Mutations in a minibinder against a Cyanobium RodZ domain-containing protein

The target is a RodZ domain-containing protein from Cyanobium.

Target sequence: MLGLPQLLSRRSLPVVDRSPVPTVGQRPLPAILATLRLEARGGQSWVRVERLEGEKVLDTILEPGQSRELALGSGLKIRSGRPDLLYVAVGTSRPQPIGGVSDLDWYEFRP

Starting binder sequence: SSESDYEKMFKVIMIAGEVQMKFGHKKVEEFLDAVLEIAKKIMQAGKSFEVFKNKVKQNLNALKAQSKGDPKLEEAVEILEDRMEEVFNQ

Predicted starting complex, target first:
């Protein structure tokens, strides 16, 4: 009997390095090497990205269809003026809006 | 707030973001942060664009006062005033 806790906690555990689809002859990259992709869809979005330690990485306006790829590293926090139009994907995940129209707070992304 | 009110708030946020991108000034960054916080609270409370506008104007007036003696910030404030007034008068 395996005594694994059924709780894979939401306490910022790294999820990406447990990719379910390993390629033949290659290993999935560790989660700390994963990328985070930002893309504005449907309209402009002001976006600010900082490392969790405080360094500003990006402070710009993305035009519709523009994207940026960032190393996730030890973690990023992201804030948008149009959270409903800013699409985010970590690693190979499907891009999703970072939030709804009123989600104007920082969002953290950790390995 | 209404869908039209949200659109006006987004325009104001975008103006602040554009000015911050152009000038990269710490006081403009702080002003943009304030605008975002005001917008969040107004949207969550279901309040009108008029309430949002009055609070933003108060913050913009404070920023203008802080700009005295700083030509870069004075130019940024002039742009903020001109562009935001267009939205405020819609």
């Amino acid at each position: 009997m395996l005594g694994l806790p059924q709780l894979l906690s939401r306490r910022s555990l790294p999820v990406v390095d447990r990719s379910p689809v390993p390629t033949v002859g290659q290993r999935p990259l560790p989660a700390i090497l994963a990328t985070l992709r930002l893309e504005a869809r449907g309209g402009q979005s002001w976006v600010r990205v900082e490392r969790l330690e405080g360094e500003k990485v990006l402070d710009t306006i993305l035009e519709p269809g523009q994207s940026r790829e960032l190393a996730l590293g030890s973690g990023l926090k992201i804030r948008s003026g149009r959270p409903d139009l800013l699409y985010v994907a970590v690693g190979t995940s499907r891009p999703q809006p970072i939030g709804g129209v009123s989600d104007l707070d920082w969002y953290e992304f950790r390995p | 707030s209404s869908e039209s009110d949200y659109e006006k708030m987004f325009k104001v946020i975008m103006i602040a973001g554009e000015v911050q991108m152009k000038f990269g000034h710490k006081k403009v960054e702080e002003f943009l942060d304030a605008v975002l916080e005001i917008a969040k609270k107004i949207m969550q409370a279901g309040k009108s664009f008029e309430v949002f506008k009055n609070k933003v104007k108060q913050n913009l007036n404070a920023l203008k006062a802080q700009s005295k003696g700083d030509p870069k910030l004075e130019e940024a404030v002039e742009i903020l005033e001109d562009r935001m007034e267009e939205v405020f008068n819609q």

All structures and binding outcomes described here are computed predictions, not measurements.

Step 1. Gln44Arg, in the binder's second helix, is predicted to strengthen binding. The glutamine has no steady partner, whereas the arginine hydrogen-bonds to the backbone of target Ser102 and forms a salt bridge with target Asp103. A long, positively charged side chain probably suits this acidic loop. The mutation is kept, and this design becomes the current lead.

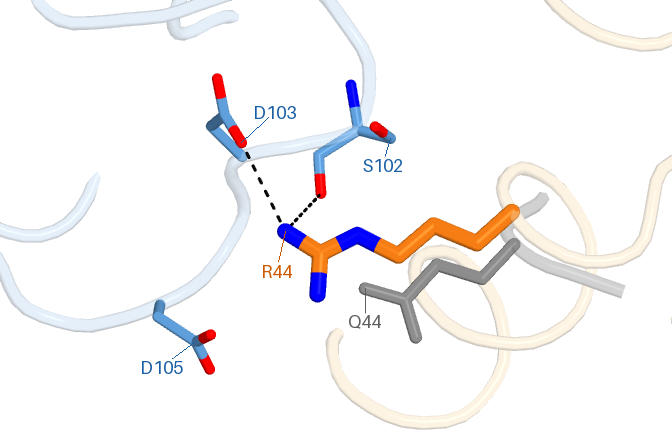
Gln44Arg beside target Ser102, Asp103 and Asp105, with the old side chain in gray, the new one in orange and the target residues in blue. In every panel, a dashed line is a polar contact in that particular model; only those that persist from model to model count as bonds in the text.

Step 2. Ile13Tyr, in the binder's first helix, is expected to reduce affinity sharply. The isoleucine only grazes target Gly81 and Leu104, and with tyrosine the binder can no longer be placed reliably. There may be too little room for an aromatic ring here. Ile13 stays.

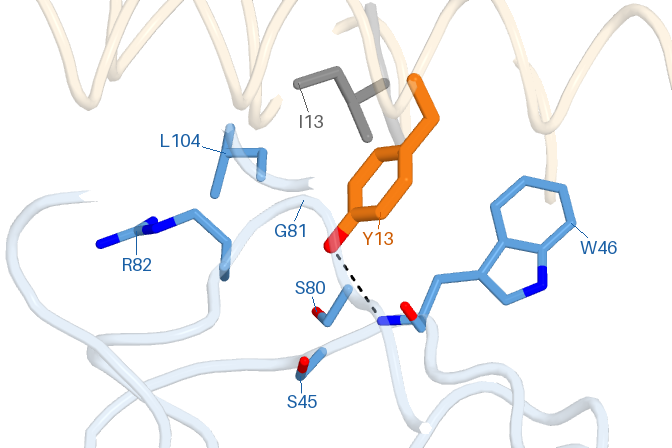
Ile13Tyr among target residues including Trp46, Gly81, Arg82 and Leu104.

Step 3. Lys40Tyr, in the second helix, is predicted to destabilize the complex severely. The lysine lies against target Leu104 and Asp105 and pairs its charge with the aspartate, while the variant has no dependable bound structure. Lysine's hydrocarbon stem and charged tip seem to match this loop in a way that a rigid, neutral ring cannot. The current lead stands.

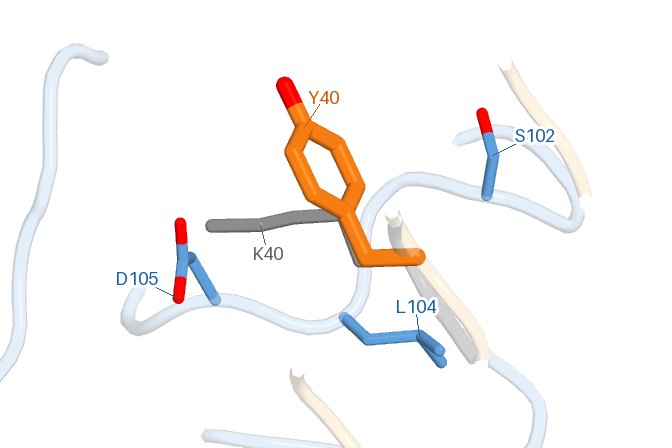
Lys40Tyr with target Ser102, Leu104 and Asp105.

Step 4. Phe10Arg, in the first helix, is predicted to weaken binding greatly. The phenylalanine rests on target Arg82 and Val101. The arginine keeps only the Arg82 contact, bringing like charges together, and binder Met14 loses touch with target Ser45. Repulsion may contribute, though the contacts do not establish it as the cause. The mutation is dropped.

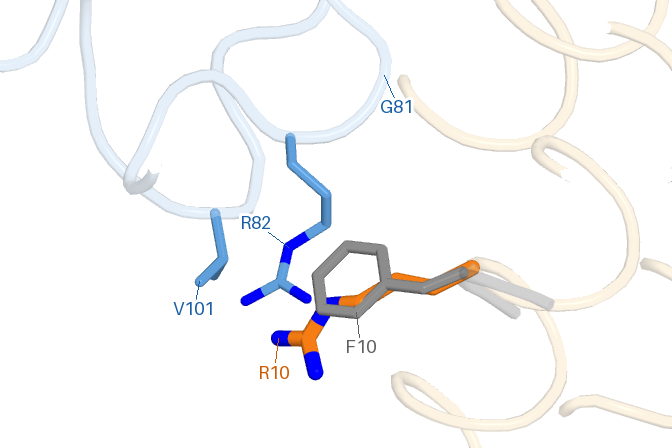
Phe10Arg with target Gly81, Arg82 and Val101.

Step 5. Phe10Leu is predicted to be very harmful. Leucine stays against target Arg82 but does not reach target Val101. It is hydrophobic like the ring it replaces and adds no charge, and this modest change in contacts does not by itself explain so large an effect. The current lead is unchanged.

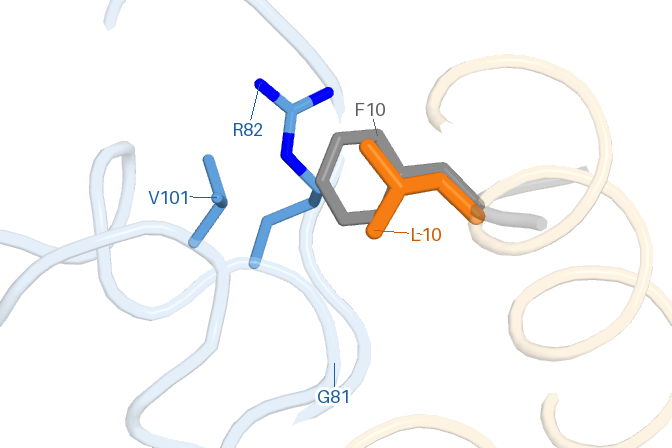
Phe10Leu beside target Gly81, Arg82 and Val101.

Step 6. With Phe10Ile, affinity is expected to fall steeply. Isoleucine also touches target Arg82 without Val101, and the contact between binder Met14 and target Ser45 disappears. Hydrophobic character alone is apparently not what this position needs, and the mutation is set aside.

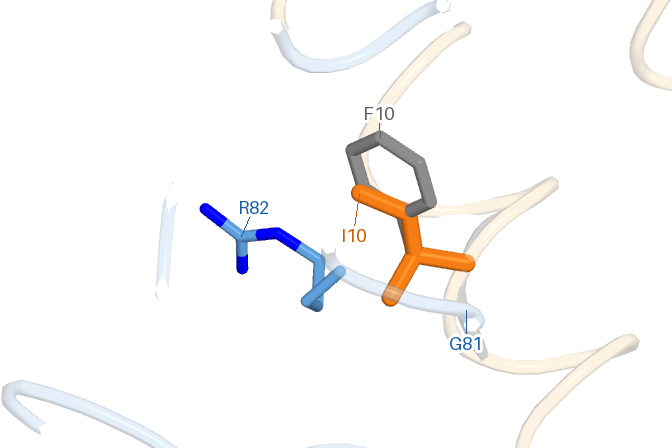
Phe10Ile with target Gly81 and Arg82, the old binder overlaid on the new pose.

Step 7. Arg83Glu, in the binder's fourth helix, is predicted to be harmless, with no clear gain. Neither side chain has a lasting contact with the target, which probably explains why even a charge reversal matters so little. The current lead keeps Arg83.

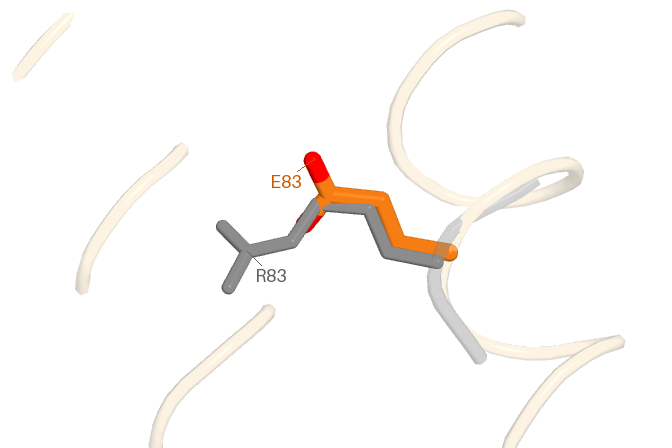
Arg83Glu, with no target residue close enough to be drawn.

Step 8. Glu18Gln, in the first helix, leaves predicted binding about the same. Both side chains lean on target Ile61, a strand residue. The contact seems to depend on their shared length and shape more than on charge, as is reasonable for a nonpolar partner. Binder Glu18 is retained.

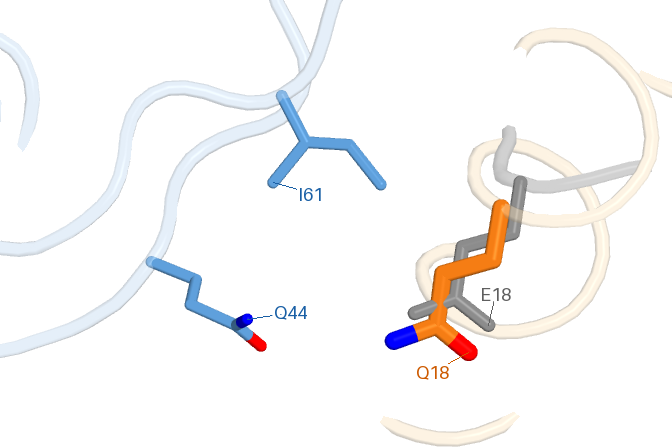
Glu18Gln near target Gln44 and Ile61.

Step 9. Glu29Lys, in the second helix, is predicted to destabilize the complex strongly. The glutamate lies along target Arg48 and forms salt bridges with it and with target Lys56. Lysine finds a new partner in target Glu50 but puts a positive charge next to Arg48, which also loses its bridge to binder Asp33. The new pairing apparently cannot make up for the disruption around Arg48, and Glu29 stays.

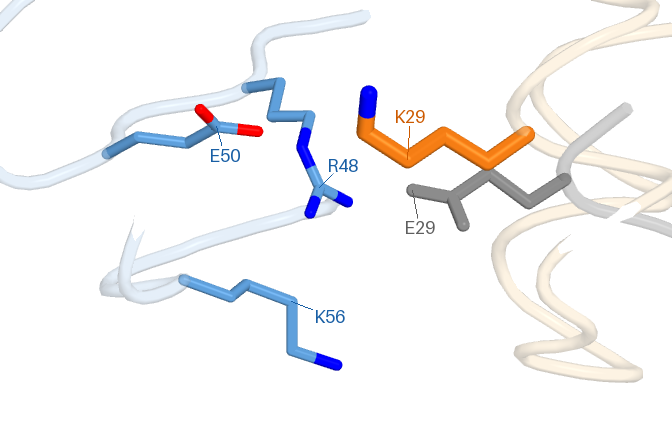
Glu29Lys with target Arg48, Glu50 and Lys56.

Step 10. Gln20His, in the first helix, is expected to have little effect on affinity. Glutamine only brushes target Lys56 and Asp59, while histidine sits against Asp59 and hydrogen-bonds to it. Binder Met21 also gains contact with Asp59, but binder Met14 parts from target Ser45. These changes may offset one another, or the new bond may be worth little more than the bonds to water it replaces. The mutation is not carried forward.

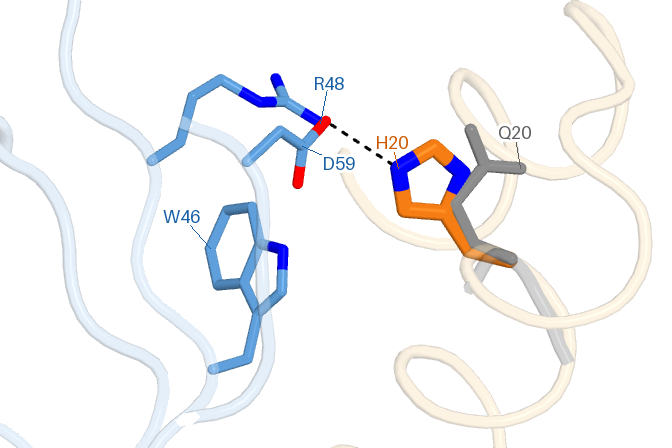
Gln20His with target Trp46, Arg48 and Asp59, the old binder overlaid on the new pose.

Step 11. Glu29Gln is predicted to weaken binding substantially. A hydrogen bond to target Arg48 replaces the salt bridges to Arg48 and Lys56. The binder shifts on the target, its Asp33 losing the bridge to Arg48 and its Met14 leaving target Ser45. Because glutamine is nearly the same shape as glutamate, the negative charge is probably what matters here. The current lead keeps Glu29.

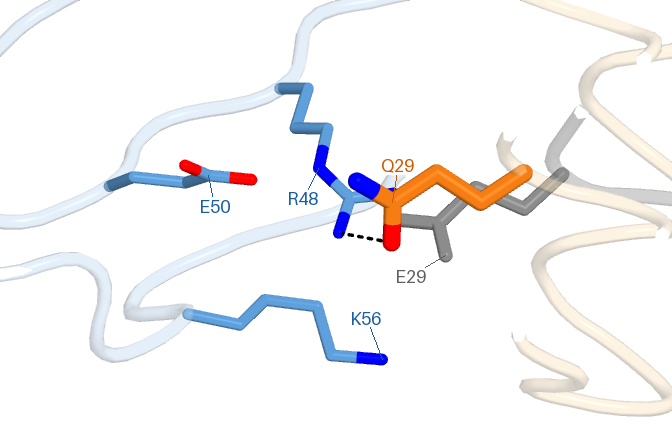
Glu29Gln beside target Arg48, Glu50 and Lys56.

Step 12. Leu36Lys, in the second helix, is expected to reduce affinity drastically. Leucine nestles against the target strand residues Trp46 and Arg79, and the lysine variant yields no trustworthy binding arrangement. A likely reason is the cost of partly burying a charge in a nonpolar contact, right beside a positive arginine. Leu36 stays.

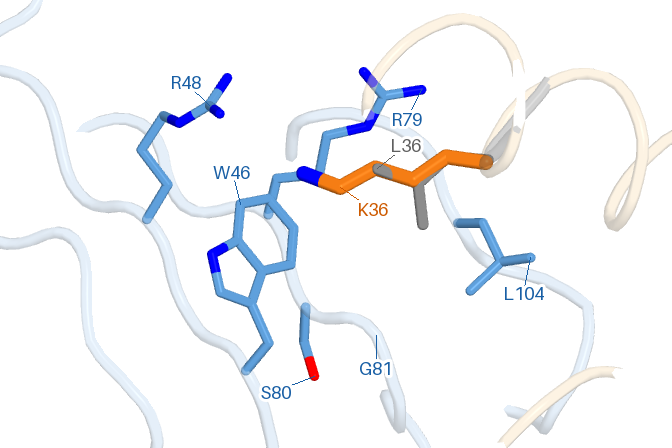
Leu36Lys overlaid on the earlier design's pose, with target residues including Trp46, Arg48 and Arg79.

Step 13. Phe10Ser is predicted to strengthen binding greatly. Serine touches target Arg82 but not Val101, just as arginine, leucine and isoleucine do, so losing Val101 cannot alone explain their results. The gains lie elsewhere: binder Met21 reaches target Asp59, binder Met43 settles against Val101, and binder Arg44 adds a hydrogen bond to target Ser102. Meanwhile binder Met14 leaves target Ser45, and binder Glu29 gives up its bridge to target Lys56 and its close packing with Arg48, while still pairing with that arginine's charge. A small side chain may let the helices seat in a way that the larger ones prevent. This design, carrying Gln44Arg and Phe10Ser, becomes the current lead.

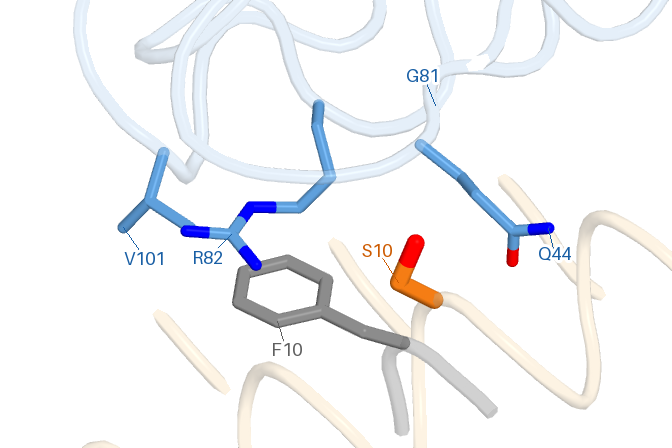
Phe10Ser with target Gln44, Gly81, Arg82 and Val101.

Step 14. Tyr6Val, early in the first helix, is predicted to stabilize the complex. Tyrosine contacts target Val101, whereas valine fits against both Val101 and target Arg82. Binder Met43 loses a contact with target Leu104. The compact, branched side chain seems to fit better against these target loops than the long ring does. Val6 joins Ser10 and Arg44 in the current lead.

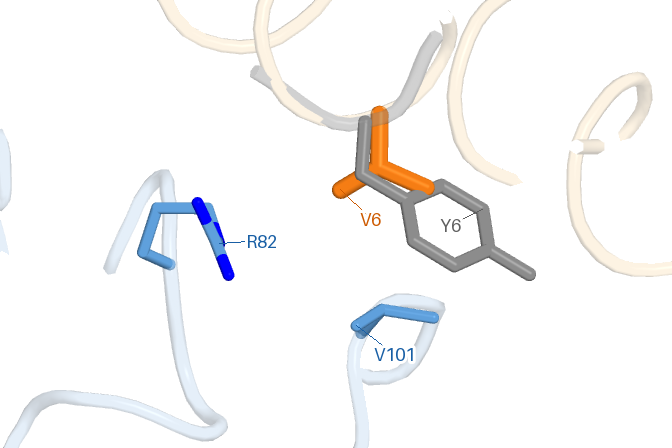
Tyr6Val with target Arg82 and Val101.

Step 15. Asp33Glu, in the second helix, is predicted to be neutral. In the current lead the aspartate forms a salt bridge with target Arg79, and glutamate preserves it. Contacts between binder Leu36 and Arg79 and between binder Lys40 and target Leu104 are lost without evident cost. Either acid appears to serve, and Asp33 is retained.

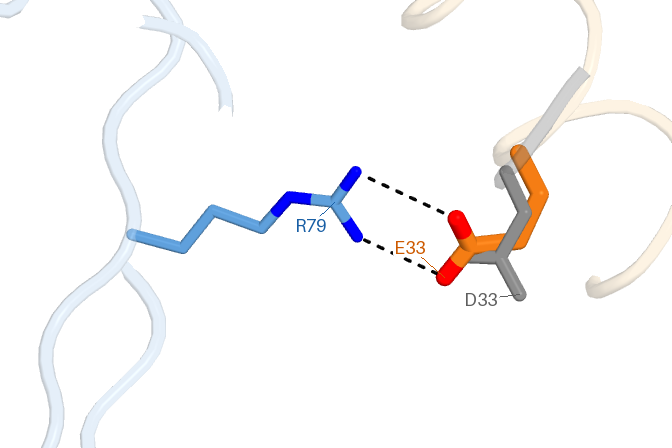
Asp33Glu beside target Arg79.

Step 16. Met21Leu, in the first helix, is predicted to be highly harmful. Methionine stretches across the target strand at Asp59, Thr60 and Ile61, which leucine scarcely reaches. Binder Val6 also comes away from target Arg82, and binder Arg44 loses its hydrogen bonding to target Ser102. New salt bridges, from binder Asp33 to target Arg48 and binder Glu37 to target Arg79, do not compensate. Methionine's length and flexibility are probably needed to cover this strand, and Met21 stays.

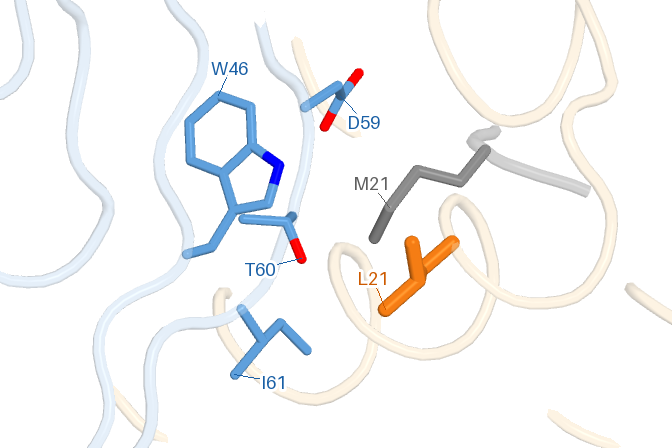
Met21Leu with target Trp46, Asp59, Thr60 and Ile61.

Step 17. Val6Ala is expected to reduce affinity. Alanine loses target Arg82 and only skims Val101, while binder Arg44 loses packing and a hydrogen bond with target Ser102. Taken with the tyrosine result, this suggests that position 6 prefers an intermediate size, with alanine too short to fill the space. The current lead keeps Val6.

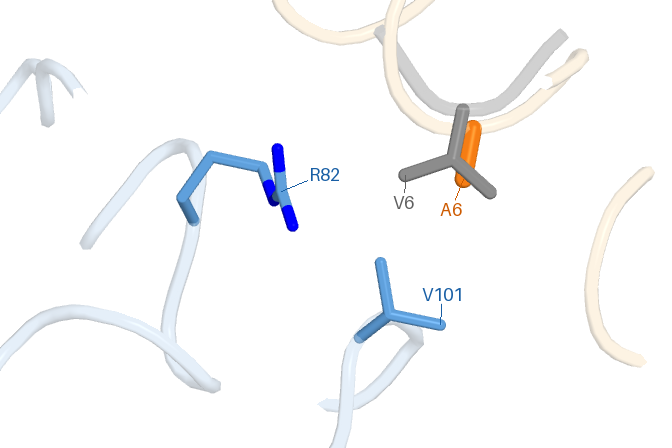
Val6Ala beside target Arg82 and Val101.

Step 18. Arg44Lys makes no appreciable difference to predicted affinity. Lysine still lies against target Ser102 but lacks the arginine's hydrogen bonds to it and the salt bridge to target Asp103. Those particular bonds therefore seem dispensable, and the advantage over glutamine may come from reach and a positive charge near the acidic loop. Arg44 is retained.

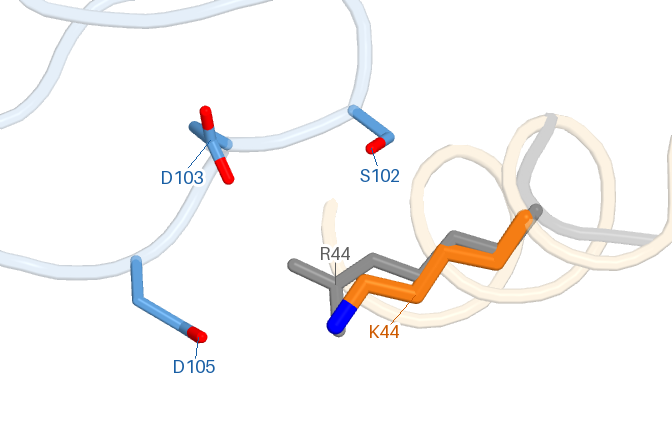
Arg44Lys with target Ser102, Asp103 and Asp105.

Step 19. Glu29His is predicted to weaken binding severely. The salt bridge to target Arg48 gives way to a hydrogen bond. Binder Asp33 and Glu37 gain bridges to target Arg48 and Arg79, respectively, and binder Met43 regains target Leu104. However, binder Val6 leaves target Arg82, binder Met21 leaves target Asp59, and binder Arg44 loses a hydrogen bond to target Ser102. As with lysine and glutamine, removal of the negative charge is the likeliest cause, and the mutation is dropped.

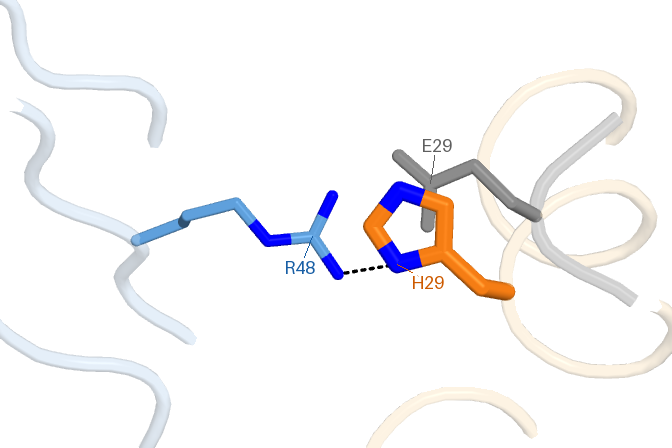
Glu29His beside target Arg48.

The best design overall is the one from step 14, carrying Tyr6Val, Phe10Ser and Gln44Arg. It is predicted to bind far more strongly than the starting design, and its interface is modelled with confidence.

Final binder sequence: SSESDVEKMSKVIMIAGEVQMKFGHKKVEEFLDAVLEIAKKIMRAGKSFEVFKNKVKQNLNALKAQSKGDPKLEEAVEILEDRMEEVFNQ

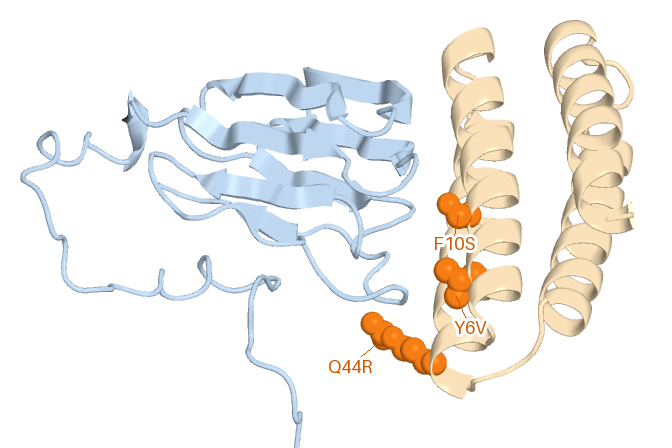
The whole final complex, with the target in pale blue, the binder in pale orange and the side chains that differ from the start as orange spheres.

The predictions favor a binder whose first helix matches the target closely in side-chain size. Valine at position 6 and serine at position 10 suit the target loops around Arg82 and Val101, while a long, flexible methionine at 21 covers the target strand from Asp59 to Ile61. Binder Ile13 rests on target Trp46, and binder Met14 and Glu18 on target Ile61, with glutamine serving equally well at 18.

On the second helix, they favor a nonpolar center flanked by complementary charges. Binder Leu32 and Leu36 cover target Trp46. To one side, position 29 needs a negative charge facing target Arg48, and either acid at 33 pairs with target Arg79. To the other, binder Lys40, Met43 and an arginine or lysine at 44 engage the target loop from Val101 to Asp105. The roles of binder Met14, Leu32 and Met43 rest on modelled contacts alone, since no step mutates them.

The predictions argue against larger side chains at binder position 10, tyrosine or alanine at 6, tyrosine at 13 or 40, leucine at 21, lysine at 36, and loss of the acid at 29. They also discourage giving up these fits for extra hydrogen bonds or salt bridges, which appear in several variants with no gain in predicted binding.